# Fitting a helical minibinder to a DUF3489 domain-containing protein

Lysine and arginine pose a double problem for a binder, because each carries a positive charge at the end of a flexible, partly greasy arm. This site on a DUF3489 domain-containing protein is rich in both, mixed with histidines and small residues across helices, strands and loops. Any side chain that covers these polar groups has to make up for the water it displaces.

Nothing here comes from a measurement: every structure and outcome is computed.

Target sequence: MKLTPSQTLLLNAAASHPQHVLTDFPSNLKGGALIKVLTSLGNEGLIRPHSKGPEGSTRFAITVAGLKAIGIEPPAKPKREGSKQSVLIDLMKRPEGATLPQMVEATGWQAHTVRGCMAGTLKKKLGLTIDSVKESGGERVYRVSPSSSLPTASAKTD

Starting binder, 84 residues: SNSAEEAEILAQEREDSKAFKQDVEQVRQLVQKYQAGYLDKDEYKQELGEMLEIWFYMAEIIKNPEIRAYKQEKHAEFKAILDQ

The predicted pose of the binder on its target:
Amino acid sequence: MKLTPSQTLLLNAAASHPQHVLTDFPSNLKGGALIKVLTSLGNEGLIRPHSKGPEGSTRFAITVAGLKAIGIEPPAKPKREGSKQSVLIDLMKRPEGATLPQMVEATGWQAHTVRGCMAGTLKKKLGLTIDSVKESGGERVYRVSPSSSLPTASAKTD
Amino acid sequence: SNSAEEAEILAQEREDSKAFKQDVEQVRQLVQKYQAGYLDKDEYKQELGEMLEIWFYMAEIIKNPEIRAYKQEKHAEFKAILDQ
Repeated sequence: MKLTPSQTLLLNAAASHPQHVLTDFPSNLKGGALIKVLTSLGNEGLIRPHSKGPEGSTRFAITVAGLKAIGIEPPAKPKREGSKQSVLIDLMKRPEGATLPQMVEATGWQAHTVRGCMAGTLKKKLGLTIDSVKESGGERVYRVSPSSSLPTASAKTD
Repeated sequence: SNSAEEAEILAQEREDSKAFKQDVEQVRQLVQKYQAGYLDKDEYKQELGEMLEIWFYMAEIIKNPEIRAYKQEKHAEFKAILDQ
């Protein structure tokens, strides 16, 4: 979609803002004209609601699509080296295991979600055996048990 | 019969269901951020996909049928959004 000069001006100003918000609108862009420009940008997915301004008005921010529309490469993000599931498994495979706060920090998930992942996905879907031990006066430590999900030597082979 | 043990499990499910409502809101915000162009597509699909997988397998172990149905409903709702 081609951008109008007003749209381009607003998006560039937002891209230069530390929080990517649209502020300091030109004095010649007011009332109905401003509303139309903001509505058009929102309909194209180039801005989104972000926060409330000092007077309670809605502030908008430029989106990744908006940055691309004006030729600005979005900020690089660190790439994840696999799923959050595998991060949890790796943590619990360590000799010291992992506590729930450690797993929360590593994934950014809430504690309830990390517990749900262990109980539902890792145990039920993947068949992992996860043991936990509460140290005296300490946090509960979770470990993936390496042998309990594997067939034993006494499995019915004959 | 183990009515006391079952009552404890069901009480725990009610508490976890309260926390799950926060997860639903977090997922809703994730979808909104993606739809607004704030997230890259691969990051969005990975994060939402992992969360929905957790919900799916959690629902299979929930004993309370109303709580299970709610989690299944939310899983289906956001799965449809993810698949679009």

Each round mutates the binder and compares the variant with the baseline, the best design so far.

## Round 1: p.Tyr38Glu and p.Tyr57Ser

Introducing p.Tyr38Glu and p.Tyr57Ser is predicted to strongly disfavor binding. In the baseline, Tyr38 in the binder's loop grazes target Arg48 and Val64, while Tyr57 on its second helix rests against target Gly120, Thr121 and Lys125. The variant cannot be placed reliably, so lost packing at position 57 is only a plausible cause. The starting design stays.

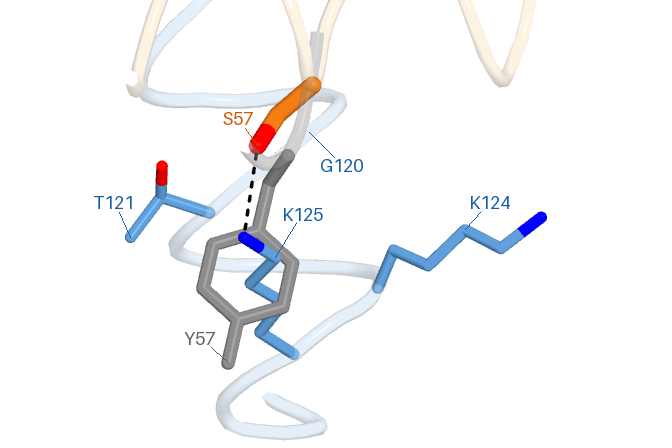
Binder p.Tyr57Ser beside target Gly120, Thr121, Lys124 and Lys125, with the old side chain gray, the new one orange and target residues blue. These views use one predicted model apiece and draw its polar contacts as dashes; some don't hold up in repeat predictions, and the text doesn't count them.

## Round 2: p.Glu43Tyr and p.Ile61Met

With p.Glu43Tyr and p.Ile61Met installed in the second helix, the design is predicted to be a far superior binder. Binder Glu43 forms salt bridges with target Lys77 and Arg80, whereas tyrosine lies along Pro78, Lys79 and Arg80 of the same loop. A broad ring may suit the proline and those long hydrocarbon arms. Binder Met61 touches target Ala119, as isoleucine does. Both mutations carry forward and share the credit.

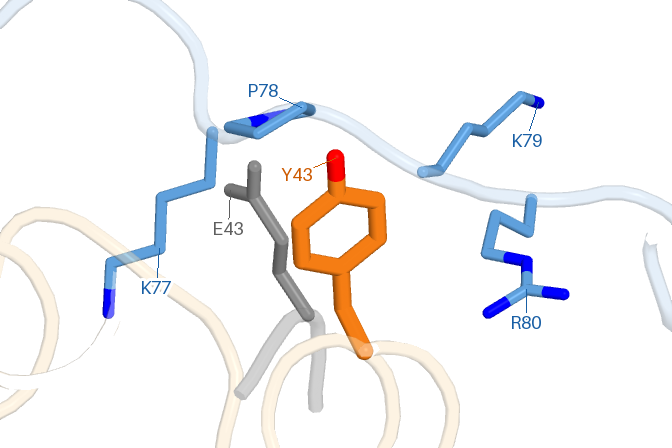
Binder p.Glu43Tyr beside target Lys77, Pro78, Lys79 and Arg80.

## Round 3: p.Arg14Met, p.Gln35Glu and p.Tyr43Glu

The variant with p.Arg14Met, p.Gln35Glu and p.Tyr43Glu is modelled to bind worse. Binder Glu43 recovers its salt bridge to target Arg80 but lets go of Pro78 and Lys79, suggesting that coverage matters more than charge here. On the binder's first helix, position 35 loses its backbone hydrogen bond to target Arg48, and position 14 makes no lasting contact either way. The baseline holds.

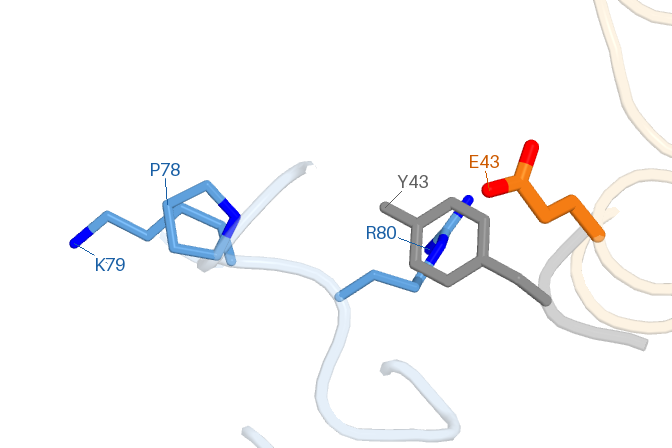
Binder p.Tyr43Glu with target Pro78, Lys79 and Arg80.

## Round 4: p.Gln35Arg and p.Ala36Asp

Predicted affinity following p.Gln35Arg and p.Ala36Asp is about unchanged. At the end of the binder's first helix, Arg35 only brushes target Arg48, losing the hydrogen bond. Binder Asp36 gives up alanine's packing against target Thr63 but keeps the backbone-to-backbone bond with target Val64, which may explain the tolerance. Neither mutation is kept.

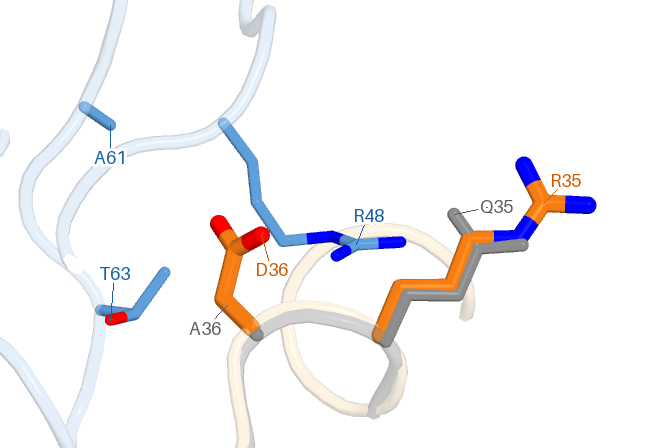
Binder p.Ala36Asp and p.Gln35Arg near target Arg48, Ala61 and Thr63.

## Round 5: p.Phe20Gln and p.Glu50Lys

Together, p.Phe20Gln and p.Glu50Lys are computed to weigh heavily against binding. Binder Glu50 pairs with target Arg80 and hydrogen-bonds to target Ser83 and the backbone of Lys84 and Gln85. An acid suits the exposed amides at the start of a helix, and lysine cannot accept those bonds. Binder position 20 also leaves target His112. The binder docks differently, with its Lys50 at target Asn43 and its Gln20 skimming target Ile35. The baseline stays.

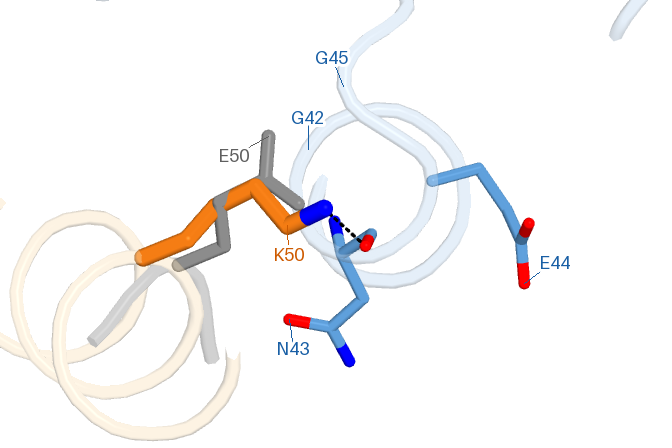
Binder p.Glu50Lys near target Gly42, Asn43, Glu44 and Gly45, with the old binder laid onto the new pose.

## Round 6: p.Tyr38Glu and p.Glu53Asp

With p.Tyr38Glu and p.Glu53Asp in place, the binder is expected to be roughly equivalent. Binder Tyr38 now nestles among target His20, Thr63, Val64, Leu67 and Pro75, while glutamate finds no steady partner. Binder Asp53 preserves the salt bridge to target Lys125. The contacts do not explain why losing the ring costs so little, though the result points toward p.Tyr57Ser as the larger liability in round 1. Neither mutation is adopted.

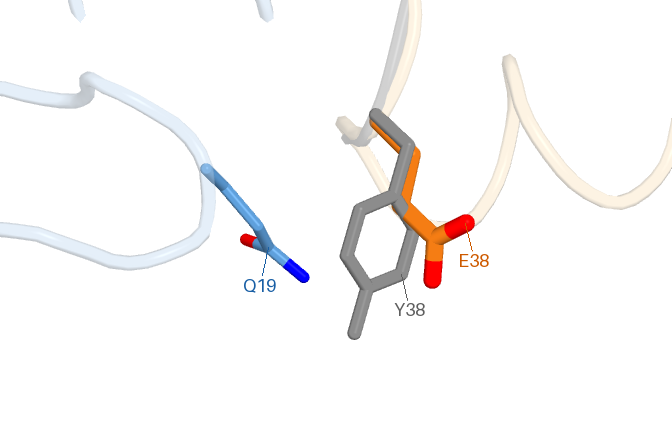
Binder p.Tyr38Glu near target Gln19, with the old binder laid onto the new pose.

## Round 7: p.Asp16Asn and p.Gln32Trp

For the p.Asp16Asn and p.Gln32Trp variant, the interface is predicted to bind better. On the binder's first helix, Gln32 touches target His50. Tryptophan spreads across target strand residues Arg48, His50 and Ala61 and hydrogen-bonds to the backbone of Pro49. That wider cover plausibly outweighs the salt bridge to target Arg115 that binder Asn16 gives up. Both mutations join the baseline.

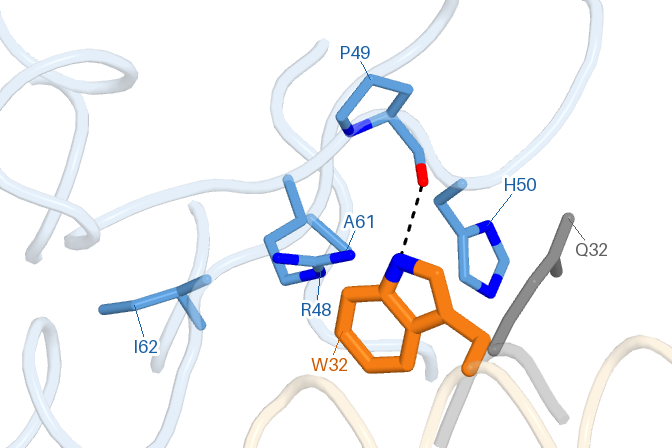
Binder p.Gln32Trp with target Arg48, Pro49, His50, Ala61 and Ile62.

## Round 8: p.Gln46Glu, p.Glu53Asp and p.Tyr57Ile

Computed affinity following p.Gln46Glu, p.Glu53Asp and p.Tyr57Ile turns out higher. Along the binder's second helix, position 46 trades a hydrogen bond to the backbone of target Gly82 for a salt bridge with target Arg80, and the shorter Asp53 loses target Lys125. Binder Ile57 retains tyrosine's packing against target Gly120 and Lys125 and adds Thr121. The new charge pair, the compact hydrophobe or both may be responsible. All three mutations carry forward.

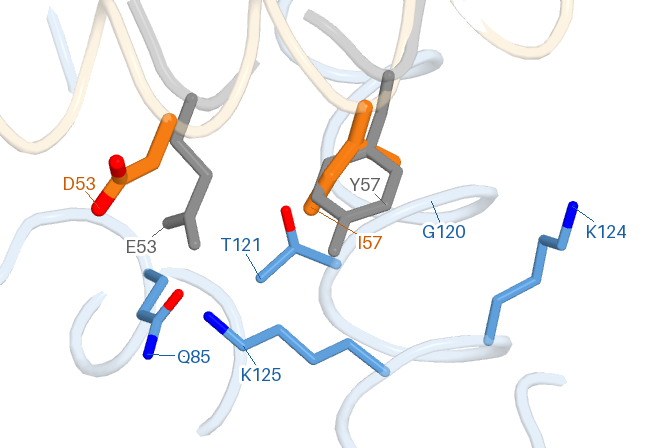
Binder p.Tyr57Ile and p.Glu53Asp with target Gln85, Gly120, Thr121, Lys124 and Lys125.

## Round 9: p.Ala19Asn and p.Trp32Phe

Placing p.Ala19Asn and p.Trp32Phe in the first helix is predicted to disfavor binding. Binder Phe32 still covers the target strands, but it lacks tryptophan's ring NH and loses the hydrogen bond to target Pro49. Binder Asn19 stays against target His112 without alanine's backbone bond to target Gln110. Either loss could matter, and the baseline stands.

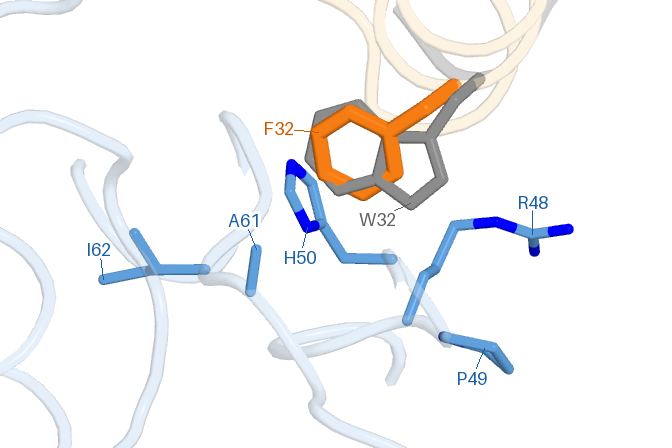
Binder p.Trp32Phe with target Arg48, Pro49, His50, Ala61 and Ile62.

## Round 10: p.Asn16Gln, p.Ala36Glu and p.Gly37Ser

Carrying p.Asn16Gln, p.Ala36Glu and p.Gly37Ser, the design is expected to be a far inferior binder. The pose shifts: binder position 36 leaves target Thr63 and Val64 for a salt bridge with target Arg59, and both it and binder Ser37 bond through their backbones to target His50. Binder Gln16 loses target His112. The longer acid, or the loss of a flexible glycine, may unsettle the turn. None is kept.

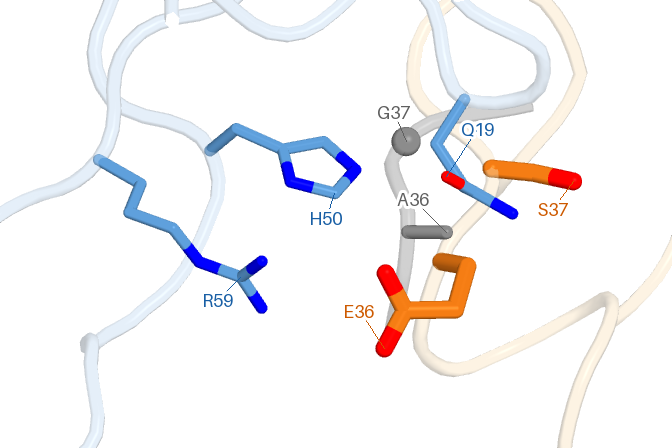
Binder p.Ala36Glu and p.Gly37Ser near target Gln19, His50 and Arg59, with the old binder laid onto the new pose.

## Round 11: p.Ala19Thr and p.Asp23Tyr

The p.Ala19Thr and p.Asp23Tyr variant is modelled to bind much worse. Asp23 on the binder's first helix hydrogen-bonds to target Gln110, His112 and Thr113, whereas tyrosine hardly reaches His112 and is probably too bulky for this polar niche. Binder Thr19 loses the backbone bond to target Gln110. Binder Gln26 picks up aspartate's partners, apparently without compensating. The baseline remains.

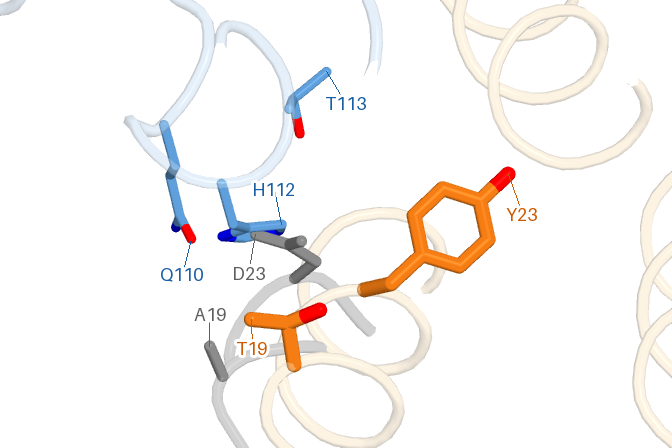
Binder p.Asp23Tyr and p.Ala19Thr beside target Gln110, His112 and Thr113.

## Round 12: p.Asn16Asp and p.Trp32Gln

After p.Asn16Asp and p.Trp32Gln, predicted affinity is lower. Binder Asp16 regains its salt bridge with target Arg115, but binder Gln32 retreats to target His50, no longer covering Arg48 and Ala61. This reverses round 7 and supports the same inference, that the large ring is worth more than the charge pair. The reversal is dropped.

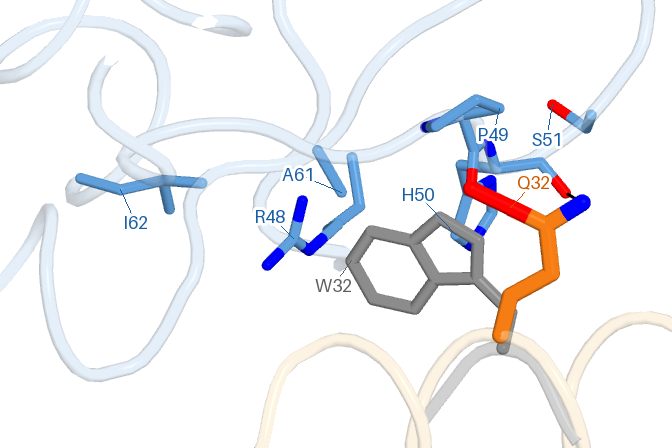
Binder p.Trp32Gln with target Arg48, Pro49, His50, Ser51, Ala61 and Ile62.

## Round 13: p.Trp32Gln, p.Ala36Asp and p.Met61Ile

Combining p.Trp32Gln, p.Ala36Asp and p.Met61Ile is computed to disfavor binding. Binder Gln32 keeps the bond to the target Pro49 backbone but covers less of the strands, so that bond alone seems insufficient. Binder Asp36 adds a salt bridge to target Arg48, while binder position 61 slips off target Gly120 and just grazes Lys124. Lost packing is a likely cause, and the baseline is retained.

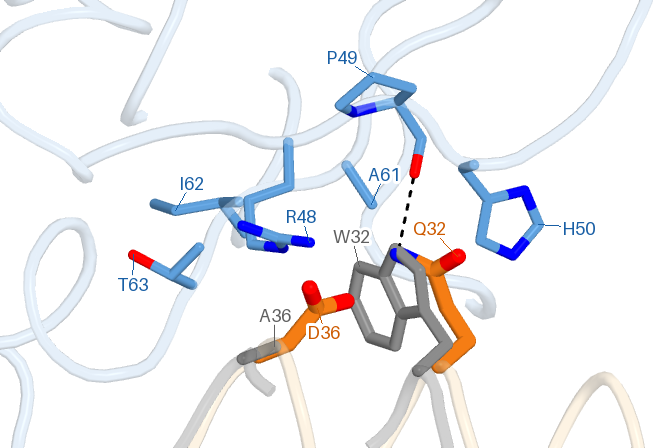
Binder p.Trp32Gln and p.Ala36Asp with target Arg48, Pro49, His50, Ala61, Ile62 and Thr63.

## Round 14: p.Gln29Arg, p.Tyr43Pro and p.Glu47Lys

With p.Gln29Arg, p.Tyr43Pro and p.Glu47Lys installed, the binder is predicted to be far weaker. No dependable pose emerges. In the baseline, binder Gln29 hydrogen-bonds to target His50, binder Tyr43 covers the target loop, and binder Glu47 pairs with target Arg80 and Lys84. Proline removes the aromatic ring and may distort the helix, while the added positive charges probably repel this basic surface. None carries forward.

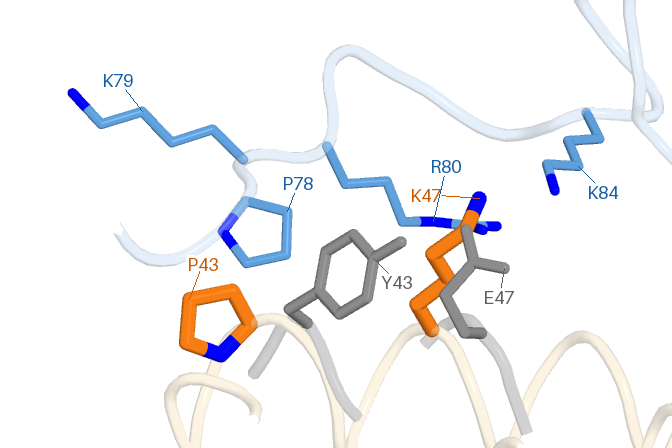
Binder p.Tyr43Pro and p.Glu47Lys near target Pro78, Lys79, Arg80 and Lys84, with the variant laid onto the earlier design's pose.

## Round 15: p.Gln22Val, p.Tyr38Gln and p.Glu46Leu

For the p.Gln22Val, p.Tyr38Gln and p.Glu46Leu variant, modelled binding is far worse. Its placement is too uncertain to yield contacts. In the baseline, binder Gln22 touches target Gln110, binder Tyr38 bonds to target His20 and the Ile62 backbone, and binder Glu46 pairs with target Arg80. Leucine cannot form that salt bridge, and since round 6 tolerates losing the tyrosine, the ring may not be the main cause. The baseline stays.

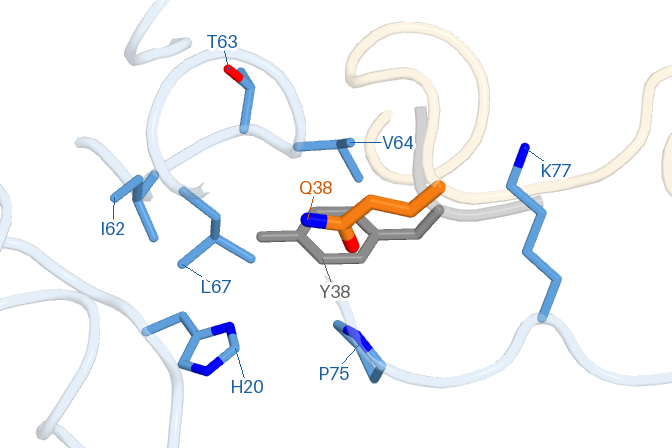
Binder p.Tyr38Gln near target His20, Ile62, Thr63, Val64, Leu67 and Pro75, with the variant laid onto the earlier design's pose.

## The best design

The round 8 design ranks highest and is predicted to bind far better than the start, with a confidently modelled interface. It carries p.Asp16Asn, p.Gln32Trp, p.Glu43Tyr, p.Gln46Glu, p.Glu53Asp, p.Tyr57Ile and p.Ile61Met.

Final sequence: SNSAEEAEILAQERENSKAFKQDVEQVRQLVWKYQAGYLDKDYYKEELGEMLDIWFIMAEMIKNPEIRAYKQEKHAEFKAILDQ

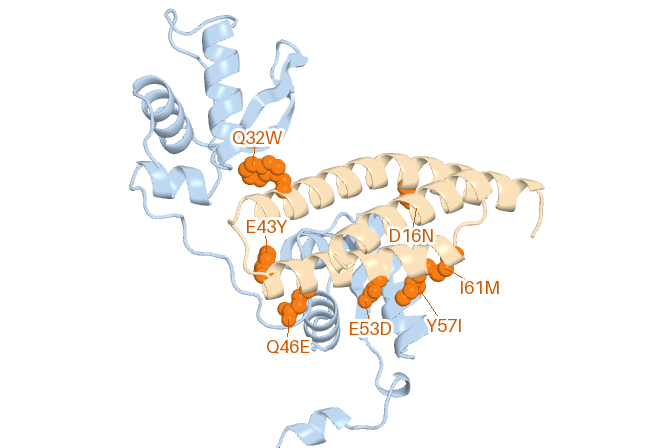
The whole final complex, with the target pale blue, the binder pale orange and side chains that differ from the start as orange spheres.

## What this target wants

Because the mutations come in groups, preferences at single positions are inferences. The predictions favor broad rings at two binder positions: Trp32 across the target strands and Tyr43 along the target loop. They also favor hydrophobic binder residues, such as Ile57 and Met61, against the helix around target Gly120.

Acids are favored where they have well-placed partners. Binder Asp23 fits among target Gln110, His112 and Thr113, while binder Glu46, Glu47 and Glu50 gather around target Arg80 and Lys84. Salt bridges from binder positions 16, 43 and 53 appear dispensable, and binder Tyr38 can be lost in at least one setting despite its extensive contacts.

The predictions argue against lysine in the binder's acidic cluster, bulk at position 23, serine at 57, proline at 43 and smaller replacements for Trp32. They favor keeping binder Ala19 and the Ala36–Gly37 turn small, where the backbone itself meets the target, although aspartate can be tolerated at position 36.